# Reading a minibinder interface on a DUF192 protein

The binder covers a surface of a DUF192 domain-containing protein from Castellaniella that has two parts: a largely hydrophobic helix, and a patch of strands and loops bearing aromatic side chains.

Target sequence: MRLYCARSFAARLLGLRLWPDWGVRPRGLLLPECRAVHTLGLAQSVDLVFLDAAGRIVAARRQAGPGGYVFCRRARAVVELPAGYCARPDWRAQVEAAGRARKIVV

Starting minibinder, 82 residues: SEVERLVREVRRAIEELKEHLRANAARMSDEQLAMVRFAIGHSESLLADAERELRRGEVSPANGARALRMLIAYVRFIRANN

Folding the sequences together gives this model.
Amino acid sequence: MRLYCARSFAARLLGLRLWPDWGVRPRGLLLPECRAVHTLGLAQSVDLVFLDAAGRIVAARRQAGPGGYVFCRRARAVVELPAGYCARPDWRAQVEAAGRARKIVV
Amino acid sequence: SEVERLVREVRRAIEELKEHLRANAARMSDEQLAMVRFAIGHSESLLADAERELRRGEVSPANGARALRMLIAYVRFIRANN
Repeated sequence: MRLYCARSFAARLLGLRLWPDWGVRPRGLLLPECRAVHTLGLAQSVDLVFLDAAGRIVAARRQAGPGGYVFCRRARAVVELPAGYCARPDWRAQVEAAGRARKIVV
Repeated sequence: SEVERLVREVRRAIEELKEHLRANAARMSDEQLAMVRFAIGHSESLLADAERELRRGEVSPANGARALRMLIAYVRFIRANN
């Protein structure tokens, strides 16, 4: 799976909401230097993966619903994914591999 | 302008959160303290980036305002729930 990387302040604040069609055309987004995700203003659930400084998964939240906040003290980055991605076989390996791959910056 | 007003409002929201932390730290759990301290630093970093990008014309005023409103909502949500 290809991930985008959030470098602009708008991407860092809006997450997947950066794209008006994110629920129709699924995308993954890496939020570097991040330990928390708010779902304020989200219309749909998302899957969240929290990574430590080595890019290892330290937590995951499936189907994080609108109007919430998820904080992971150990995290140093977060990946926002389409709802249901973390129910797929091999999702952990795929997320860690995608985290190492070259990404389109937004 | 709307962007300038929103930047001031972000600053006010962050200061309100800092004061909330000072007034309430003794009753907060270690996890709450870590979360609120993270939110303050992260919001300050995001605001600094916002100001730089807006000054350089790297984001439209409309998109900047949309993101700044989200930042205000985020900071105020953290204060209200801790």

The target helix presents F9, A10, R12, L13 and L14, while the strands present A36, H38, Y69 and F71. Binder helices 2 and 3 lie across both parts. Each variant is compared with the incumbent, the best design so far. All structures and binding effects here are computed predictions, not experimental measurements.

## F38->R

Binder F38, in helix 2, rests against target C34, R35, A36 and F71. Replacing it with arginine is predicted to diminish binding. R38 keeps only F71, and binder E31 and A34 lose their target contacts too. The ring probably seats this end of the helix better than a flexible, charged chain can.

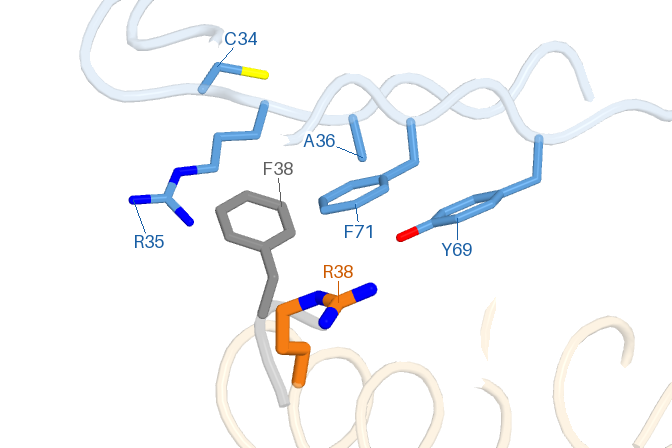
F38->R beside target C34, R35, A36, Y69 and F71, with the old side chain gray, the new one orange and target residues blue. Only one of the repeated predictions is pictured each time, with dashes for its possible hydrogen bonds; a bond that most other predictions lack is treated as absent in the text.

## A67->Y

Binder A67, in helix 3, touches target F9 and A10. Following the edit to tyrosine, the modelled complex is more stable, and this variant becomes the incumbent. Y67 keeps both contacts and also reaches target L13 and L14. Covering more of the hydrophobic helix apparently outweighs the loss of binder R66's hydrogen bond to the target backbone and of M70's packing on target H38 and L40.

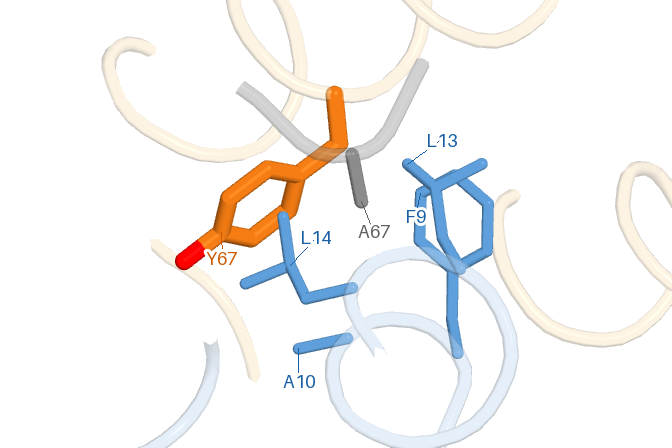
A67->Y beside target F9, A10, L13 and L14.

## E31->D

Binder E31, in helix 2, lies against target F71. On this prediction, shortening it to aspartate would make little difference to binding, so E31 stays. D31 gives up F71 for a salt bridge with target R73, possibly an even trade.

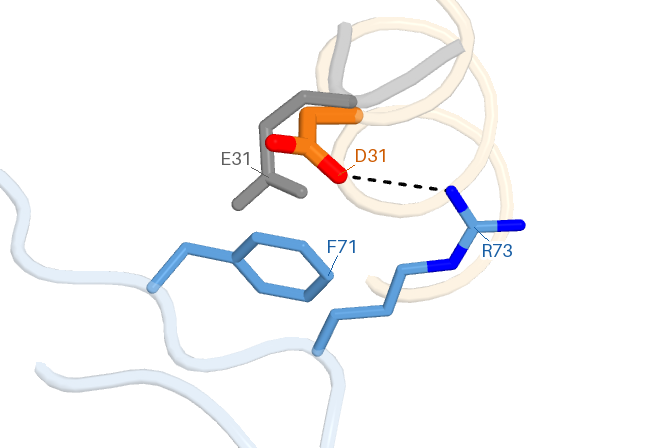
E31->D with target F71 and R73.

## A50->T

The methyl group of binder A50, in helix 2, meets target F9. The threonine variant is predicted to bind far less avidly than the incumbent. It cannot be placed reliably on the target, so its contacts are unknown. There may be too little room beside F9 for a larger side chain.

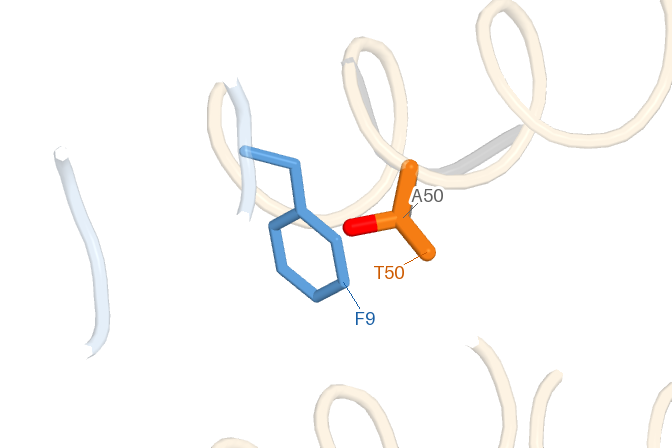
A50->T near target F9, with the variant laid onto the earlier design's pose.

## F38->M

Here methionine replaces the binder ring that spans target C34, R35, A36 and F71. Predicted binding is greatly diminished, and no dependable binding geometry emerges. Taken with the arginine result, this suggests that the site needs a broad, rigid ring and that hydrophobicity alone is insufficient.

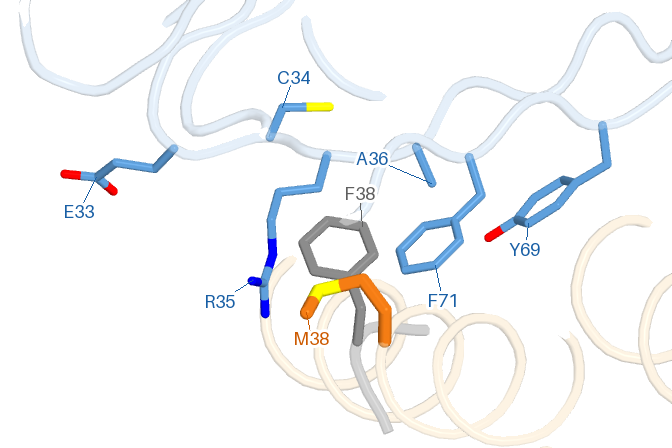
F38->M among target E33, C34, R35, A36, Y69 and F71.

## Y74->V

Binder Y74, in helix 3, contacts target H38 and Y69 and hydrogen-bonds to the latter. Following the edit to valine, the computed complex is more stable, and V74 joins Y67 in the incumbent.

Valine touches only H38. Elsewhere, binder M70 regains target H38, binder L68 reaches target F9, and binder E31 pairs with target R73, although Y67 loses target L13. The smaller side chain may let its neighbors settle more favorably.

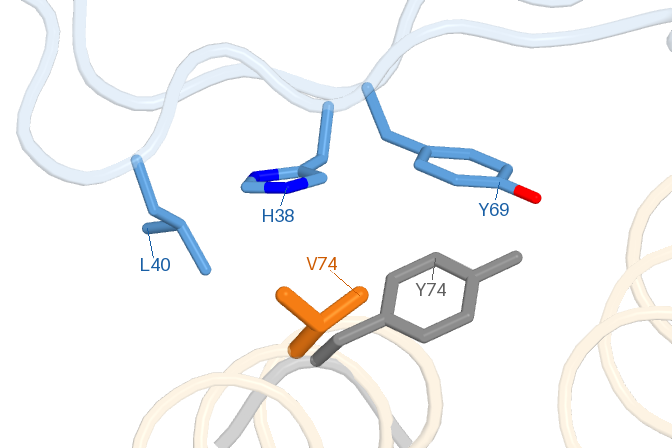
Y74->V beside target H38, L40 and Y69.

## M35->Y

Binder M35, in helix 2, leans on target Y69 and F71. Tyrosine here would leave predicted binding about the same, so M35 stays. Y35 adds target A36 to those contacts, but binder I78 loses Y69 and the E31 salt bridge disappears. The gains and losses plausibly cancel.

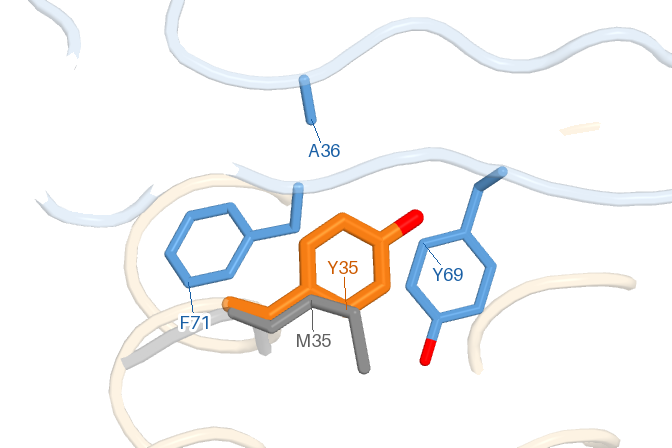
M35->Y with target A36, Y69 and F71.

## S45->W

In the incumbent, S45 of helix 2 hydrogen-bonds to target R12. The tryptophan variant is expected to bind about as well, and is not carried forward. W45 lies against target R12 and E33, and this packing seems only to compensate for the lost hydrogen bond and for reduced contact with target F9 elsewhere.

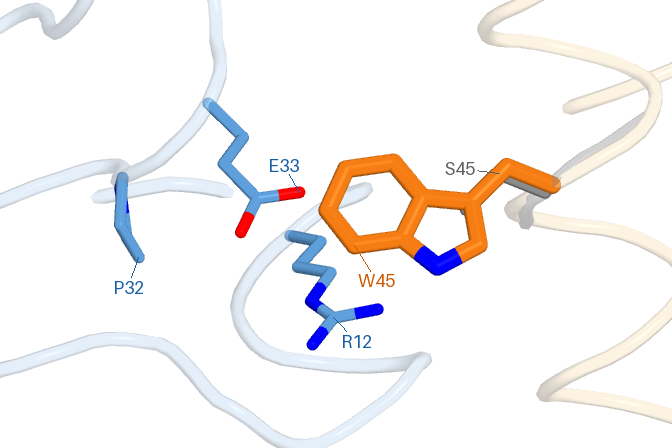
S45->W beside target R12, P32 and E33.

## E53->K

Here the charge is reversed at binder E53, a helix 2 residue that touches target S8 and F9 and hydrogen-bonds to the F9 backbone. Modelled binding is sharply diminished. K53 still touches F9, but the hydrogen bond is gone, and binder S45 and L46 lose target R12. A carboxylate can accept a bond from an exposed backbone NH near the start of a helix. Lysine cannot, which probably explains the penalty.

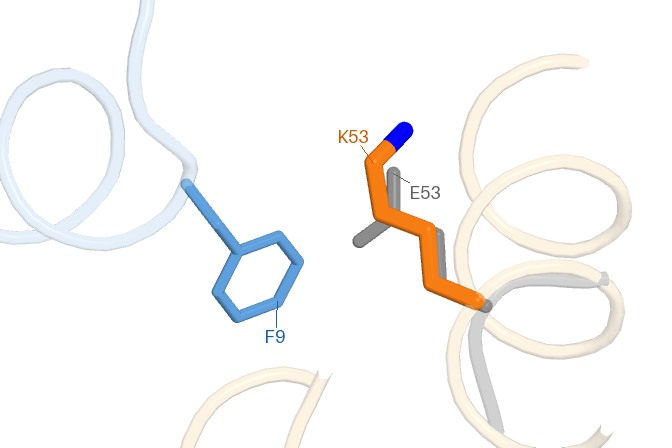
E53->K at target F9, with the old binder laid onto the new pose.

## A50->K

Lysine replaces the small binder alanine that faces target F9. Following this edit, the complex is predicted to be much less stable. No trustworthy arrangement is found from which to read contacts. As with threonine, a larger and more polar side chain probably fits poorly against the ring.

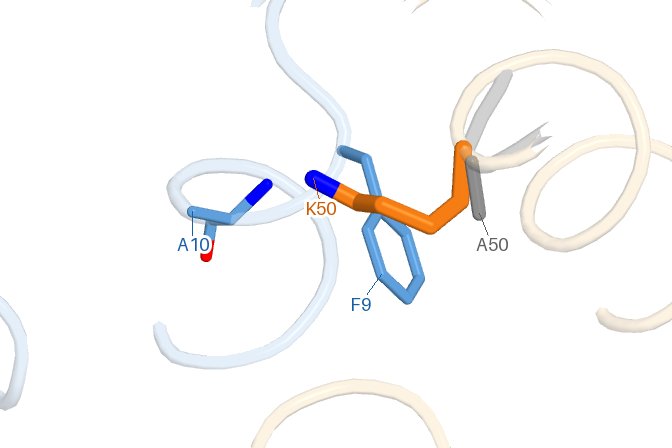
A50->K near target F9 and A10, with the variant laid onto the earlier design's pose.

## M35->W

Tryptophan takes the place of binder M35 against target Y69 and F71. On this prediction, binding would be essentially no different, and the incumbent stands. W35 adds contact with target A36 and a hydrogen bond to Y69, while binder E31, M70 and F77 each give up an interaction. As with tyrosine, bulk seems to be accommodated at a cost elsewhere.

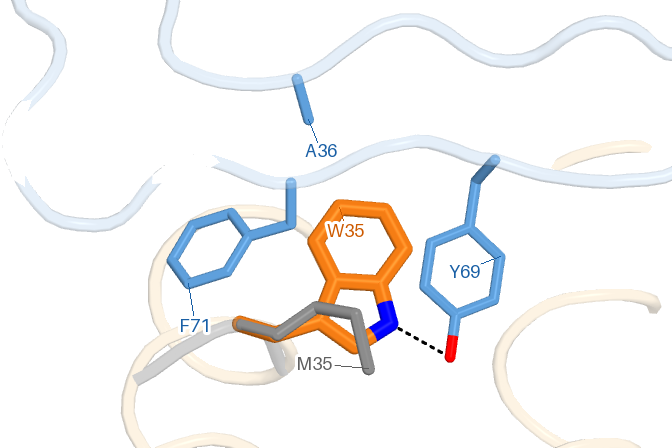
M35->W with target A36, Y69 and F71.

## F77->E

Binder F77, in helix 3, covers target loop residues L40, G67 and G68. The glutamate variant is predicted to bind about as avidly as the incumbent, which keeps F77. E77 makes no lasting contact with the target, suggesting that the ring's packing on these loops contributes little.

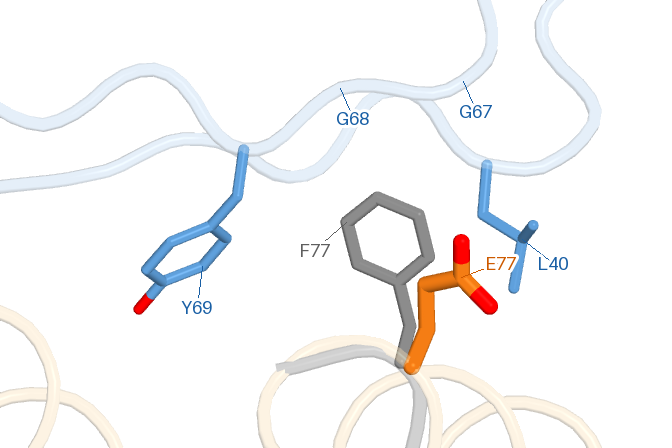
F77->E near target L40, G67, G68 and Y69.

## D49->Y

Here tyrosine replaces binder D49 of helix 2, which touches target F9 and forms a salt bridge with R12. Computed binding is largely unaffected, so D49 stays. Y49 spreads over target R7, S8, F9 and R12. This wider packing may offset the loss of both the salt bridge and binder S45's hydrogen bond to R12.

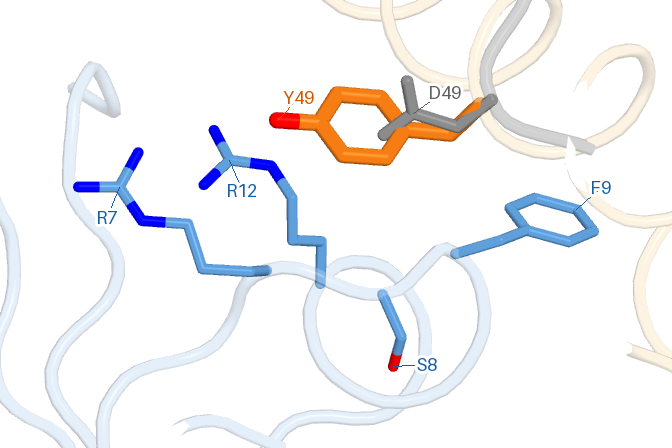
D49->Y beside target R7, S8, F9 and R12.

## E53->Y

This edit puts tyrosine where binder E53 meets target S8 and F9 and bonds to the F9 backbone. The resulting complex is modelled as far less stable. Y53 touches F9 without the backbone bond, and binder S45 again loses target R12. Since tyrosine is neutral, the penalty it shares with lysine points to the missing carboxylate more than to charge repulsion.

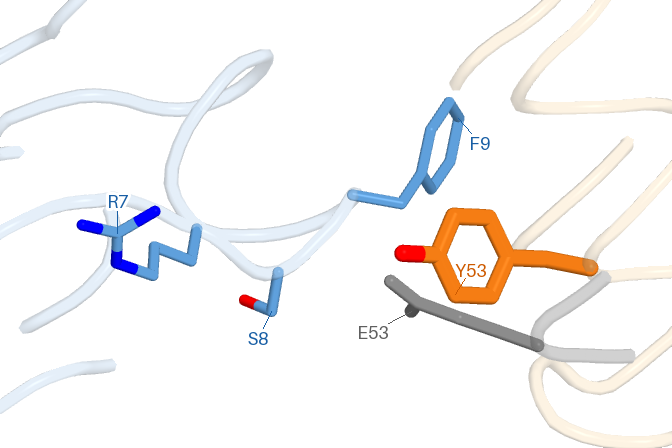
E53->Y beside target R7, S8 and F9.

## I78->V

Binder I78, in helix 3, rests on target Y69. On this prediction, trimming it to valine would make binding stronger, and V78 enters the incumbent. It keeps Y69, which binder V74 and F77 now also reach. Binder Y67 regains target L13, while L71 loses target F9. Helix 3 may sit more snugly around Y69.

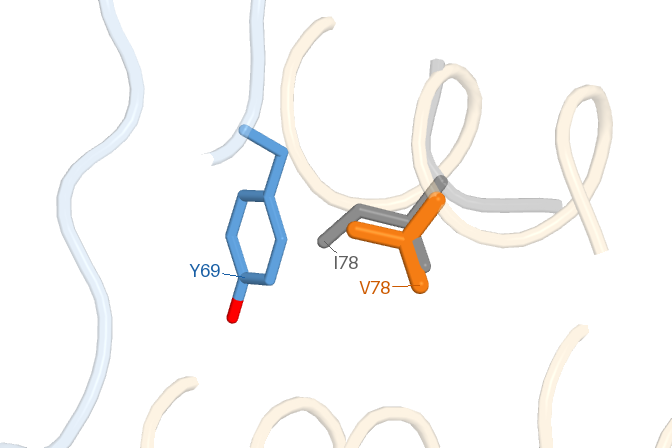
I78->V against target Y69.

## V74->T

Binder V74 now touches target H38 and Y69, and threonine swaps one of its methyl groups for a hydroxyl. The variant is expected to bind less avidly than the incumbent. T74 keeps both partners, so its own contacts do not explain the result. Partly burying a hydroxyl may be costly, and binder L71 also loses target L13.

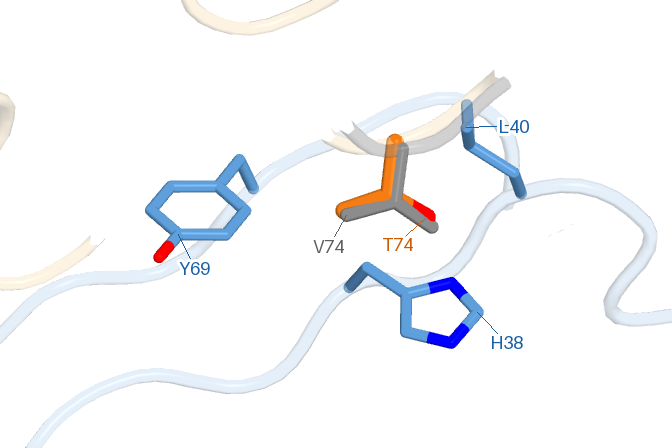
V74->T beside target H38, L40 and Y69.

## E53->D

Here binder E53, which contacts target S8 and F9 and bonds to the F9 backbone, is shortened by one carbon. Predicted binding is about unchanged, and E53 stays. D53 loses the packing but keeps the hydrogen bond, and binder R52 gains one to the backbone of target R7. Set beside lysine and tyrosine, this supports the carboxylate's backbone bond as the feature that matters.

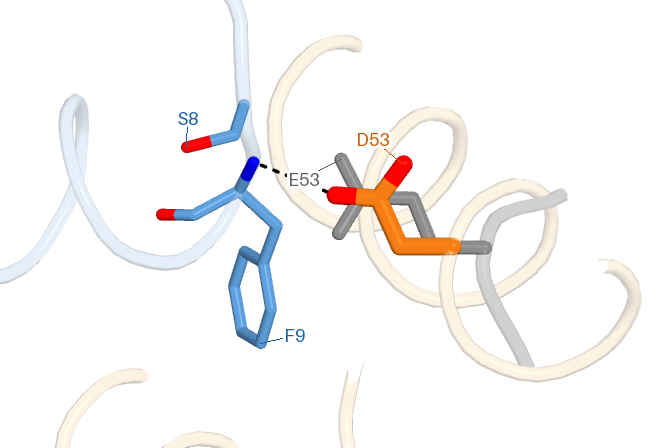
E53->D with target S8 and F9.

## V78->L

Leucine replaces binder V78 against target Y69. Following this edit, the modelled complex is about equally stable, so V78 stays. L78 holds Y69, while binder V74 and F77 lose it. Leucine is as large as isoleucine, so neither size nor those extra contacts fully explains valine's earlier advantage.

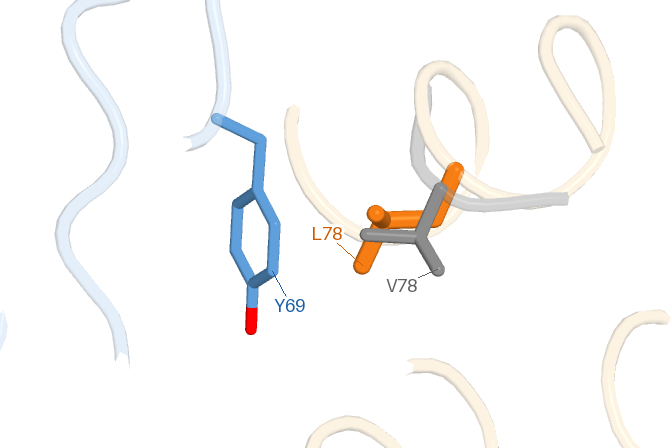
V78->L against target Y69.

## The design carrying A67->Y/Y74->V/I78->V

The best design of the series has three edits, all in helix 3. It is predicted to bind far better than the starting design, and its interface is modelled with confidence.

Final sequence: SEVERLVREVRRAIEELKEHLRANAARMSDEQLAMVRFAIGHSESLLADAERELRRGEVSPANGARYLRMLIAVVRFVRANN

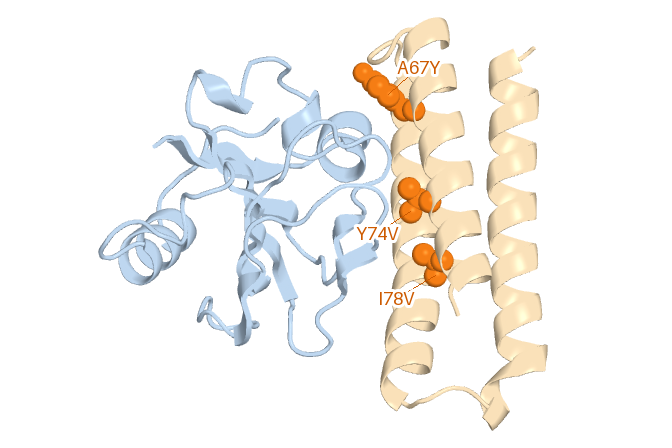
The whole final complex, with the target pale blue, the binder pale orange and side chains that differ from the start as orange spheres.

## What this target wants from a binder

Around the target helix, the predictions favor a tyrosine at binder position 67 to span F9, A10, L13 and L14, a small alanine at 50 against F9, and a glutamate or aspartate at 53 to bond with the F9 backbone.

Over the strands, they favor phenylalanine at binder position 38 against target A36 and F71, a compact nonpolar valine at 74 against H38 and Y69, and valine or leucine at 78 against Y69. Binder positions 31, 35, 45, 49 and 77 tolerate the substitutions examined, but extra aromatic bulk at 35, 45 or 49 brings no clear predicted gain.

The predictions argue against replacing the ring at 38 with a flexible chain, putting larger polar residues at 50, removing the carboxylate at 53, or placing tyrosine or threonine at 74.